# Fitting a nanobody to a cytochrome b5 heme-binding domain

This site mixes aromatic and aliphatic side chains with charges of both signs, spread over helices and loops. A binder has to cover the greasy parts without stranding polar groups away from water. The target was a cytochrome b5 heme-binding domain-containing protein from placental mammals, and the binder was a nanobody. All structures and outcomes here were computed, with no experimental check.

Target sequence: MLHMGRAVELILDQEEDQPIYMAVKGVVFDVTSGKEFYGRGAPYNALTGKDSTRGVAKMSLDPADLTHDTTGLTAEELESLDDVFTKVYKAKYPIVGYTARRILNEDGSPNLDFKPEDQPHFDIKDEF

Starting nanobody: QVQLQESGGGLVQPGGSLRLSCAASGFTLSTKYMSWVRQAPGEGREWVSDIGSGDGRTFYADSVKGRFTIARDNVKNTLYLLMDSLKSDDTAVYYCARIDRFDTDEDEMVKHWGQGTQVTVSS

The two are predicted to dock like this:
């Protein structure tokens, strides 16, 4: 489902020349430049192809934690999530879209509180 | 407070074996992504092996694959590195590290290091 903020369907990357996507906090990042960590057979690969917000917050690759759901996370885990989201994902990887959960209400209407994330490092127009 | 303490290093001949231990306190080892990292004299740190939280998925550097085994004992809250077929190139201080976040910058990945244990492989 696609809107102005672009909903991106997450697909597990099984082809070597395909982009590698993952979502954190409902934001879809292209992590292809980190393929040494996210590619097939690499340490962080389990996080790819899905919204792995919980796993990032907990530093966990458990299948039960490979989900957007932050229910029951401690304040420390939520702080860690925000720190990693900003200093790792937004800083190092371009945003390619947003999950439907982030840009839509449950009834399918646009989420009017949605705001795109700022990523000046990847804005081509900001060459001065 | 988080503490990691390595032990089990020593002097061995080429082809020998060692088991390194890393006793963890202040956290439950099995809930964290853990690593062994080594540093040879005059060189940077070299990643050796990882074990993931939960399912315990393991990863090895090509230089040690097939010779080293990472394992953990959840009852003792201790991480192990079983080293077989040791070579002179394996001479280094070995550190136990807790990976504190998914990052590609080593200084940001690890906020908690042990003090290291010396492994010396010489004929």
């Amino acid at each position: 489902m696609l809107h102005m903020g672009r909903a991106v369907e997450l697909i597990l990357d099984q082809e070597e020349d395909q982009p590698i996507y993952m979502a954190v906090k409902g934001v879809v990042f292209d992590v292809t430049s980190g393929k040494e960590f996210y590619g097939r057979g690499a340490p962080y690969n389990a996080l790819t192809g899905k919204d792995s917000t919980r796993g990032v917050a907990k530093m966990s690759l458990d299948p039960a934690d490979l989900t957007h759901d932050t229910t029951g996370l401690t304040a420390e885990e939520l702080e860690s999530l925000d720190d990693v989201f900003t200093k790792v994902y937004k800083a190092k990887y371009p945003i390619v879209g947003y999950t439907a959960r982030r840009i839509l209400n449950e009834d399918g209407s646009p989420n009017l509180d949605f705001k795109p994330e700022d990523q000046p490092h990847f804005d081509i127009k900001d060459e001065f | 407070q988080v503490q990691l303490q390595e032990s089990g290093g020593g002097l061995v001949q080429p082809g020998g074996s060692l088991r390194l231990s890393c006793a963890a306190s202040g956290f439950t080892l099995s809930t964290k992504y853990m690593s062994w990292v080594r540093q040879a004299p005059g060189e940077g740190r070299e990643w050796v092996s990882d074990i993931g939280s939960g399912d315990g998925r393991t990863f090895y550097a090509d230089s040690v694959k097939g010779r080293f085994t990472i394992a953990r004992d959840n009852v003792k809250n201790t991480l192990y590195l079983l080293m077989d077929s040791l070579k002179s190139d394996d001479t280094a201080v070995y550190y136990c590290a807790r990976i504190d976040r998914f990052d590609t910058d080593e200084d940001e990945m690890v906020k908690h290091w042990g003090q290291g244990t010396q492994v010396t492989v010489s004929s």

Numbering is sequential along each chain, with no antibody scheme. In the starting model, binder Phe102 in CDR3 sat among target Tyr44, Leu47, Val56, Met59 and Leu61. Its neighbors Arg101 and Asp103 formed salt bridges with target Asp83 and Lys92, respectively. Each mutant was made from the running best and compared with it.

## CDR1 and the CDR3 residues near target Phe37

Tyr33Arg + Thr104Val yielded a binder predicted to grip the target less firmly than the start. Tyr33 in CDR1 had rested on target Met59 and Leu61, while Thr104 in CDR3 touched target Phe37 and hydrogen-bonded to Lys92. The mutant had no reliable pose. A charge beside greasy residues and a missing hydroxyl were both plausible costs, but they could not be separated.

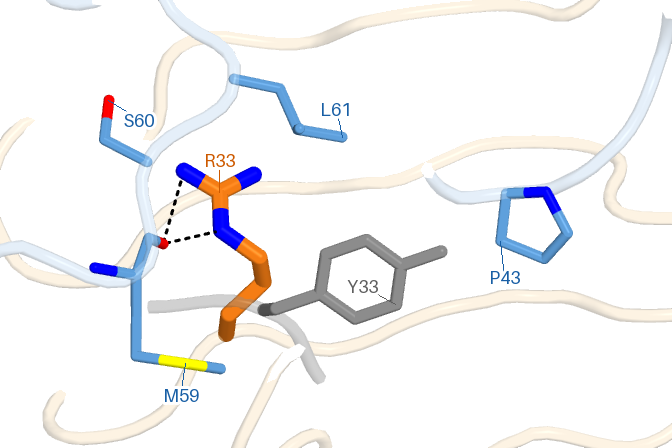
Tyr33Arg near target Pro43, Met59 and Leu61, with the old side chain gray, the new one orange and target residues blue. Dashes in these pictures mark polar contacts in a single prediction; the text follows the consensus of the predictions, so the two can differ.

Thr104Ile on this target was a probable impairment. Isoleucine keeps threonine's branching but is larger and cannot hydrogen-bond to target Lys92. The complex again could not be placed with confidence, so a preference for something small and polar here was only an inference.

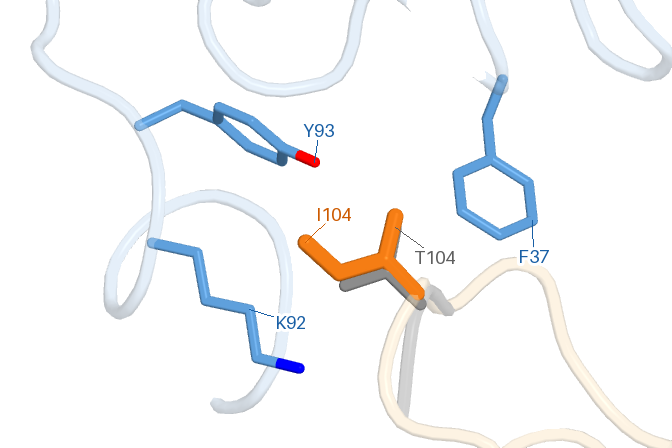
Thr104Ile with target Phe37, Lys92 and Tyr93.

Following Met109Arg, the target was predicted to be bound far better than by the running best. This CDR3 methionine had simply leaned on target Phe37. Arginine kept that contact and added a hydrogen bond to target Tyr44, probably because it combines a long hydrocarbon stem with a donor-rich tip. Framework Trp47 also gained contact with target Pro43, while binder Thr104 lost its bond to Lys92, which suggested that bond was dispensable. Arg109 was carried forward.

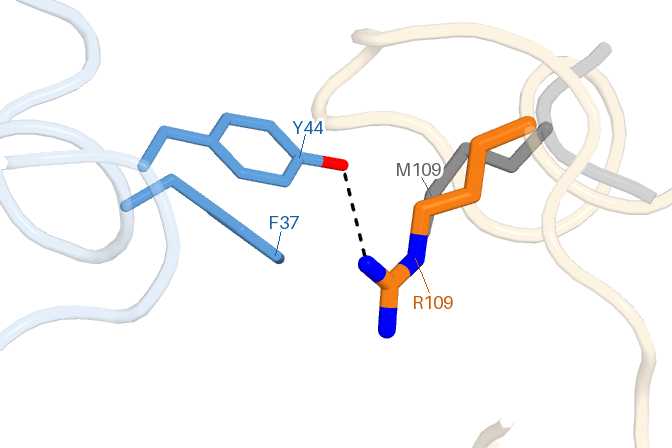
Met109Arg with target Phe37 and Tyr44.

Carrying Glu106Lys, the binder was expected to bind about like the running best. The CDR3 glutamate had only grazed target Phe37, and lysine found no lasting partner. Reversing a charge apparently mattered little when neither side chain was engaged, and Glu106 stayed.

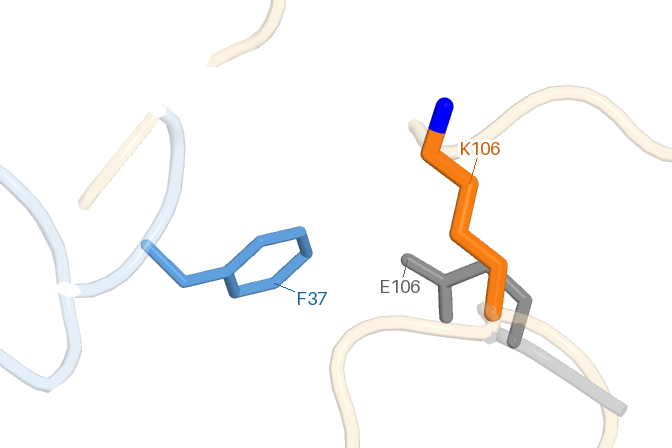
Glu106Lys beside target Phe37.

The complex with the Glu106Arg variant was modelled as about as tight as the running best. Arginine formed a salt bridge with target Glu36 and lay against Phe37, but binder Tyr33 lost target Leu61 and binder Trp47 lost target Pro43. Gains and losses may have cancelled, and this mutant was not kept.

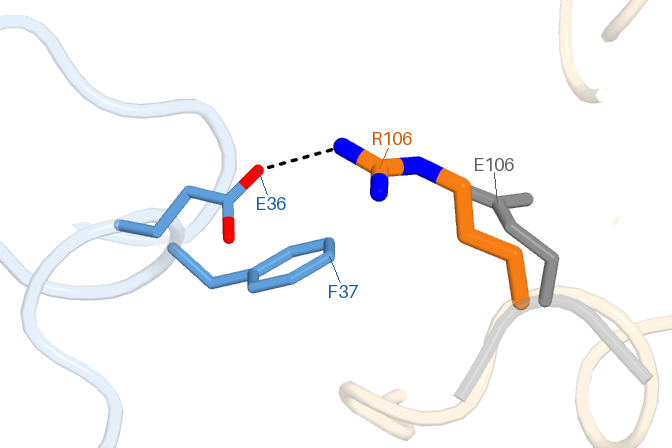
Glu106Arg with target Glu36 and Phe37.

## Around target Pro43, Met59 and Lys92

Phe59Ile + Arg109Gln was flagged as probably far looser than the running best. Phe59 in CDR2 had covered target Ala42 and Pro43, whereas isoleucine only skimmed that loop. Gln109 still hydrogen-bonded to target Tyr44 but no longer lay against Phe37. Both positions lost packing, so neither could take the blame alone.

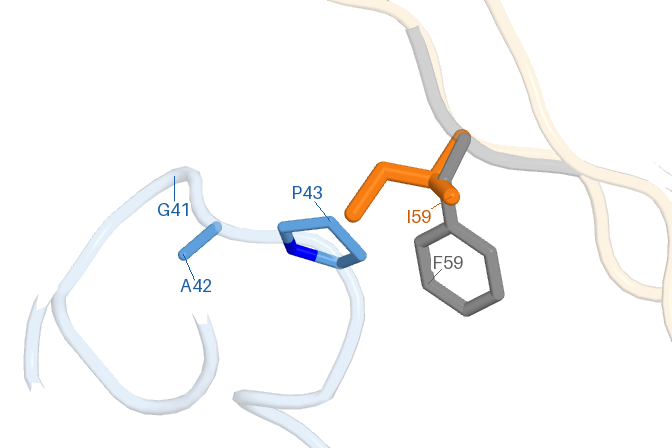
Phe59Ile with target Gly41, Ala42 and Pro43, the old binder superimposed on the new pose.

Ile99Val gave a binder computed to hold the target more firmly than the running best. This CDR3 position touched target Met59 both before and after losing a carbon, so the contacts did not explain the gain. Val99 joined Arg109 in the running best.

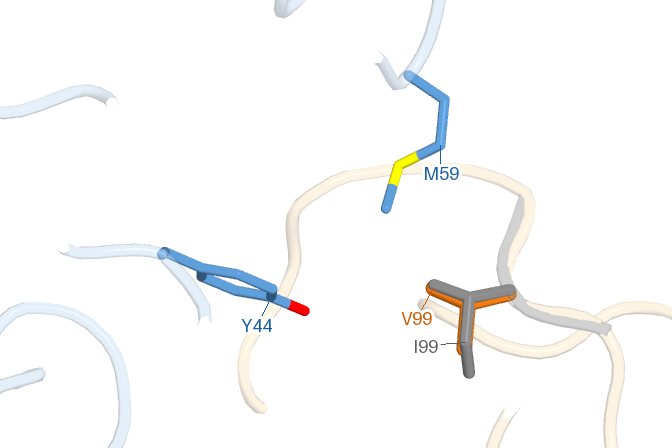
Ile99Val with target Tyr44 and Met59.

For Thr104Tyr, the prediction was impaired binding. The ring kept the contact with target Phe37 and added one with Lys92, but binder Arg109 came off Phe37 and binder Phe102 lost a contact it had by then made with target Ser60. Extra bulk here seemed to disturb the rest of CDR3.

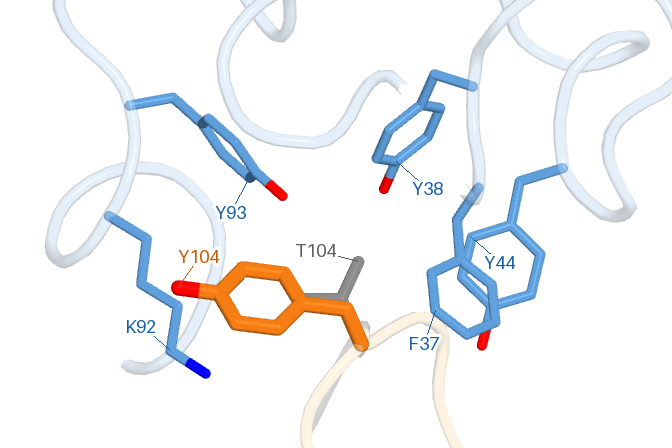
Thr104Tyr among target Phe37, Tyr38, Tyr44, Lys92 and Tyr93.

After Tyr33Trp, the target was expected to be bound worse than by the running best. The larger CDR1 ring retained target Met59 and Leu61 and reached Pro43 and Tyr44 as well. Binder Asp55 also moved away from the like-charged target Asp62. Against those apparent gains, binder Phe102 lost target Ser60, hinting that the indole shifted how the nanobody sat.

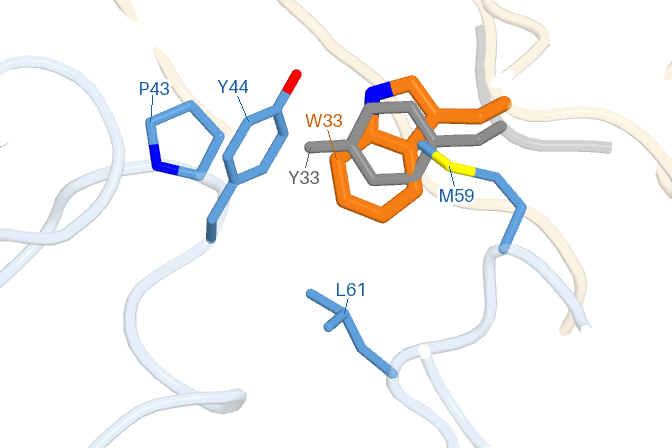
Tyr33Trp with target Pro43, Tyr44, Met59 and Leu61.

With Asp50Ile + Phe59Tyr, the binder was predicted to bind far worse than the running best. Locally, these CDR2 mutations looked harmless: Ile50 pressed on target Pro43, which aspartate had only brushed, and Tyr59 still covered Ala42 and Pro43. Elsewhere, binder Trp47 gained a hydrogen bond to target Glu36, but Arg109 lost its bond to target Tyr44 and Phe102 left target Ser60. Either mutation could have caused that rearrangement.

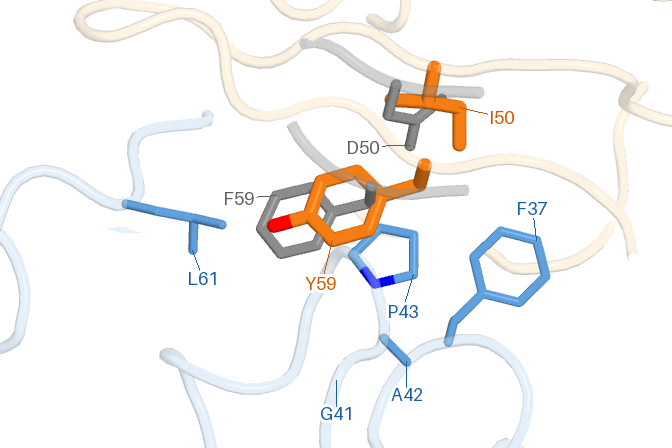
Asp50Ile + Phe59Tyr with target Phe37, Gly41, Ala42, Pro43 and Leu61.

## The surroundings of target Tyr44

The Arg109Asp complex was computed to be far less tight than the running best. Arginine had spanned target Phe37 and Tyr44, and the aspartate mutant gave no trustworthy pose. A short, negatively charged side chain presumably could supply neither the reach nor the hydrogen-bond donors.

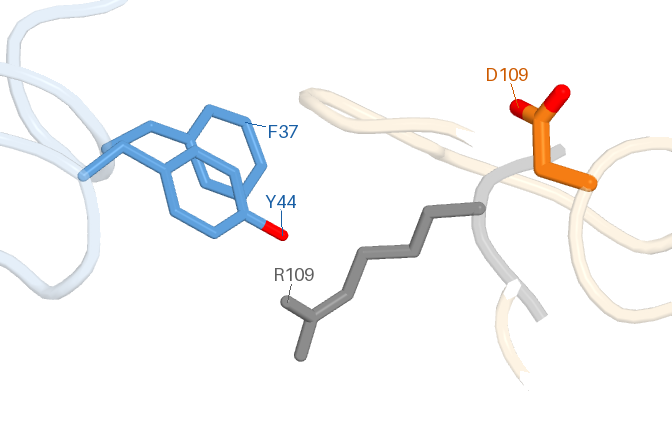
Arg109Asp with target Phe37 and Tyr44.

Asp103Thr + Arg109Leu came out as probably much looser than the running best. In CDR3, Thr103 kept the backbone hydrogen bond to target Tyr44, but gave up contact with Val88 and traded the Lys92 salt bridge for an ordinary hydrogen bond. Leu109 made no stable contact. A new contact between binder Phe59 and target Leu61 did not compensate, and the share due to Thr103 remained unknown.

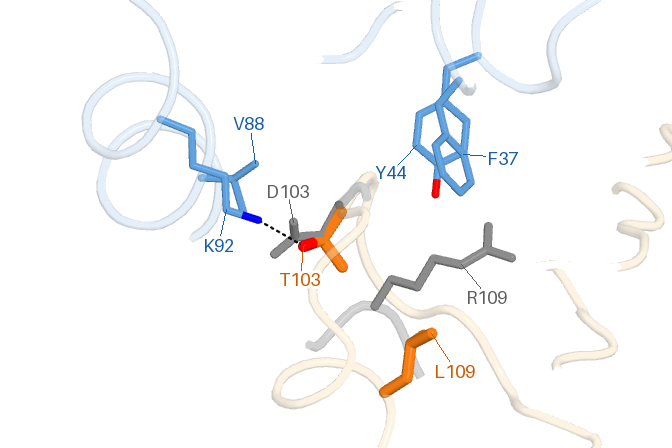
Asp103Thr + Arg109Leu with target Phe37, Tyr44, Val88 and Lys92.

Tyr33Phe produced a binder with a weaker predicted grip than the running best. Without its hydroxyl, the ring still met target Met59 and Leu61 and added Pro43, while binder Trp47 touched target Glu36. As with tryptophan, binder Phe102 lost target Ser60. Tyrosine's particular shape and polarity may have helped seat the loops, although no hydrogen bond from it to the target was seen.

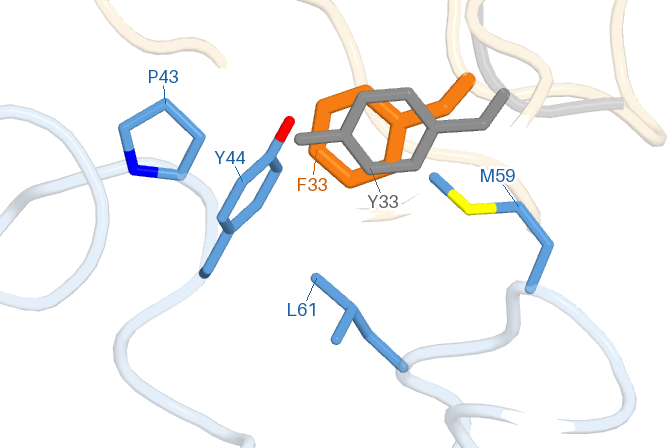
Tyr33Phe with target Pro43, Tyr44, Met59 and Leu61.

## CDR2 at target Ser60 and the far end of CDR3

Ser53Asn + Glu106Arg on this target was a probable improvement. By this stage, Ser53 in CDR2 made only glancing contact with target Asp62. Asparagine nestled against target Ser60 and hydrogen-bonded to it and to the Leu61 backbone. Arg106 again paired with target Glu36 and lay on Phe37.

Binder Tyr33 also reached target Tyr44 and binder Arg57 bonded to the target Gly41 backbone, while Trp47 and Arg109 gave up their packing on target Pro43 and Phe37. Glu106Arg alone had been neutral, which pointed toward Asn53 or the combination, though that comparison predated Val99. Both mutations were carried forward.

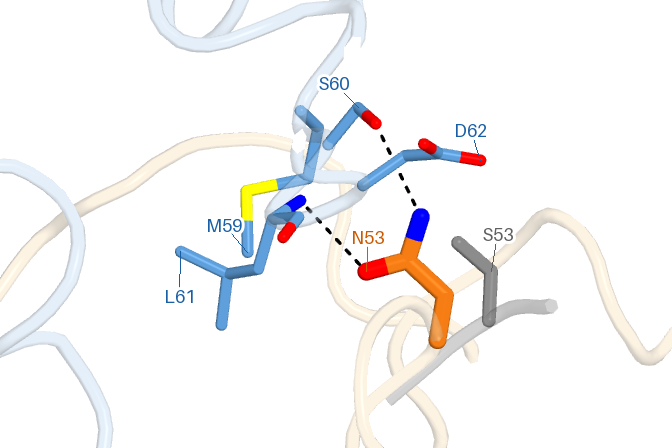
Ser53Asn with target Met59, Ser60, Leu61 and Asp62.

Following Arg109Leu, modelled binding was far worse than for the running best. Leucine cannot hydrogen-bond through its side chain, and it found no steady contact in place of target Tyr44. Binder Arg106 took over the bond to Tyr44 but abandoned its salt bridge with target Glu36, and binder Arg57 let go of target Gly41. This single mutation supported the idea that position 109 needed length and a polar tip.

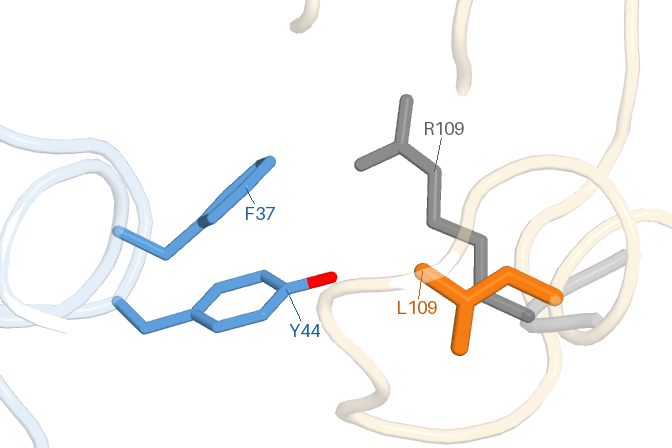
Arg109Leu with target Phe37 and Tyr44.

Carrying Asn53Tyr, the binder was predicted to bind much like the running best. Tyrosine lost the hydrogen bond to target Ser60 but still lay against it, and its backbone bonded to that of Leu61. Binder Asp55 gained contact with target Leu61 as Arg57 lost target Gly41. Since a backbone bond needs no particular side chain, it may explain the tolerance. Asn53 stayed.

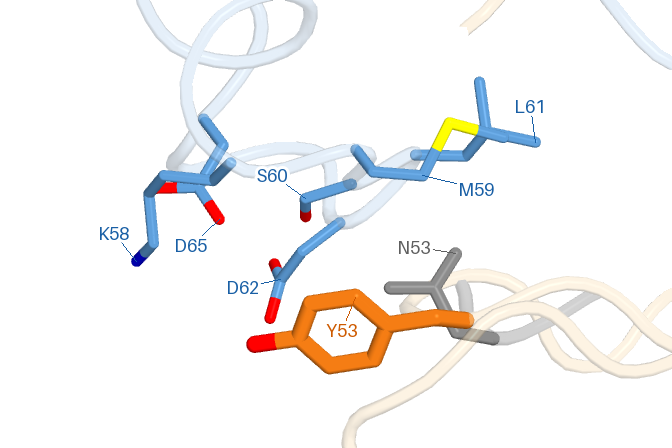
Asn53Tyr with target Lys58, Met59, Ser60, Leu61 and Asp62.

## The pocket lined by target Leu47 and Val56

The complex with the Phe102Lys variant was expected to hold far less tightly than the running best. This CDR3 phenylalanine had been surrounded by target Tyr44, Leu47, Val56, Met59, Ser60 and Leu61. No dependable pose emerged for lysine, whose charge would probably be costly to bury in such a nonpolar pocket.

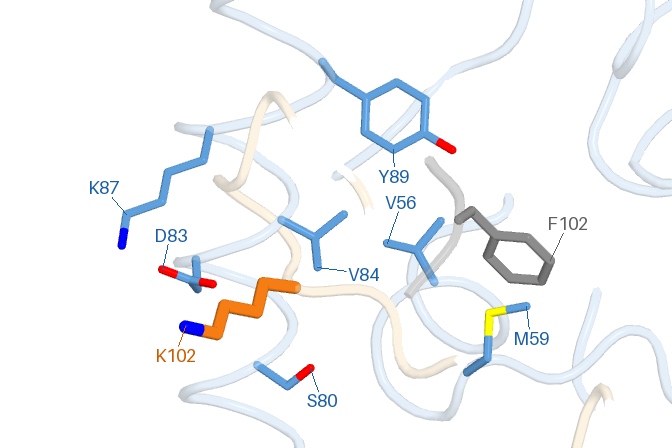
Phe102Lys overlaid on the earlier design's pose, with target Val56, Met59, Asp83, Val84 and Tyr89.

Phe102Tyr was flagged as probably far looser than the running best. The ring kept most of its pocket contacts and hydrogen-bonded to the target Ser60 backbone, but binder Tyr33 lost target Tyr44 and binder Arg57 lost target Gly41. Making room for the hydroxyl and stripping away its water may have cost more than the new bond returned.

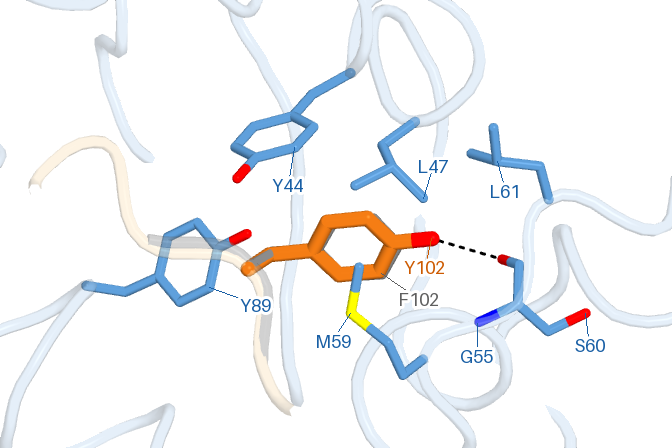
Phe102Tyr among target Tyr44, Leu47, Met59, Ser60 and Leu61.

## The whole interface

The best design overall carried Ser53Asn + Ile99Val + Glu106Arg + Met109Arg and was predicted to bind far better than the start, with a confidently modelled interface.

Final nanobody: QVQLQESGGGLVQPGGSLRLSCAASGFTLSTKYMSWVRQAPGEGREWVSDIGNGDGRTFYADSVKGRFTIARDNVKNTLYLLMDSLKSDDTAVYYCARVDRFDTDRDERVKHWGQGTQVTVSS

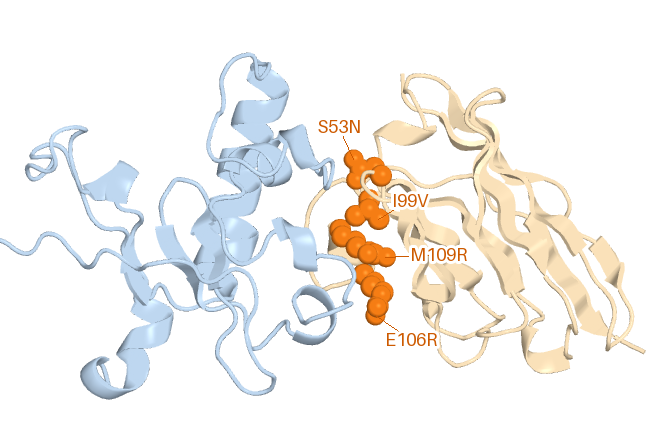
The final complex, with the target pale blue, the binder pale orange and side chains that differ from the start as orange spheres.

The predictions most clearly favored phenylalanine at binder position 102, filling the nonpolar pocket, and arginine at 109, reaching target Tyr44. Around these, they preferred tyrosine at 33 over other aromatics, valine over isoleucine at 99, and the small, polar threonine at 104. Position 53 accepted asparagine or tyrosine against target Ser60 and Leu61, while arginine at 106 was part of a gain only alongside Asn53.

The favored design also kept binder Phe59 over target Ala42 and Pro43, and the salt bridges from binder Arg101 and Asp103 to target Asp83 and Lys92, though none of these was tested alone. The things to avoid, by these predictions, were a charge or hydroxyl at 102, an acidic or purely greasy residue at 109, and added bulk at 33 or 104, even where the larger side chain touched more of the target.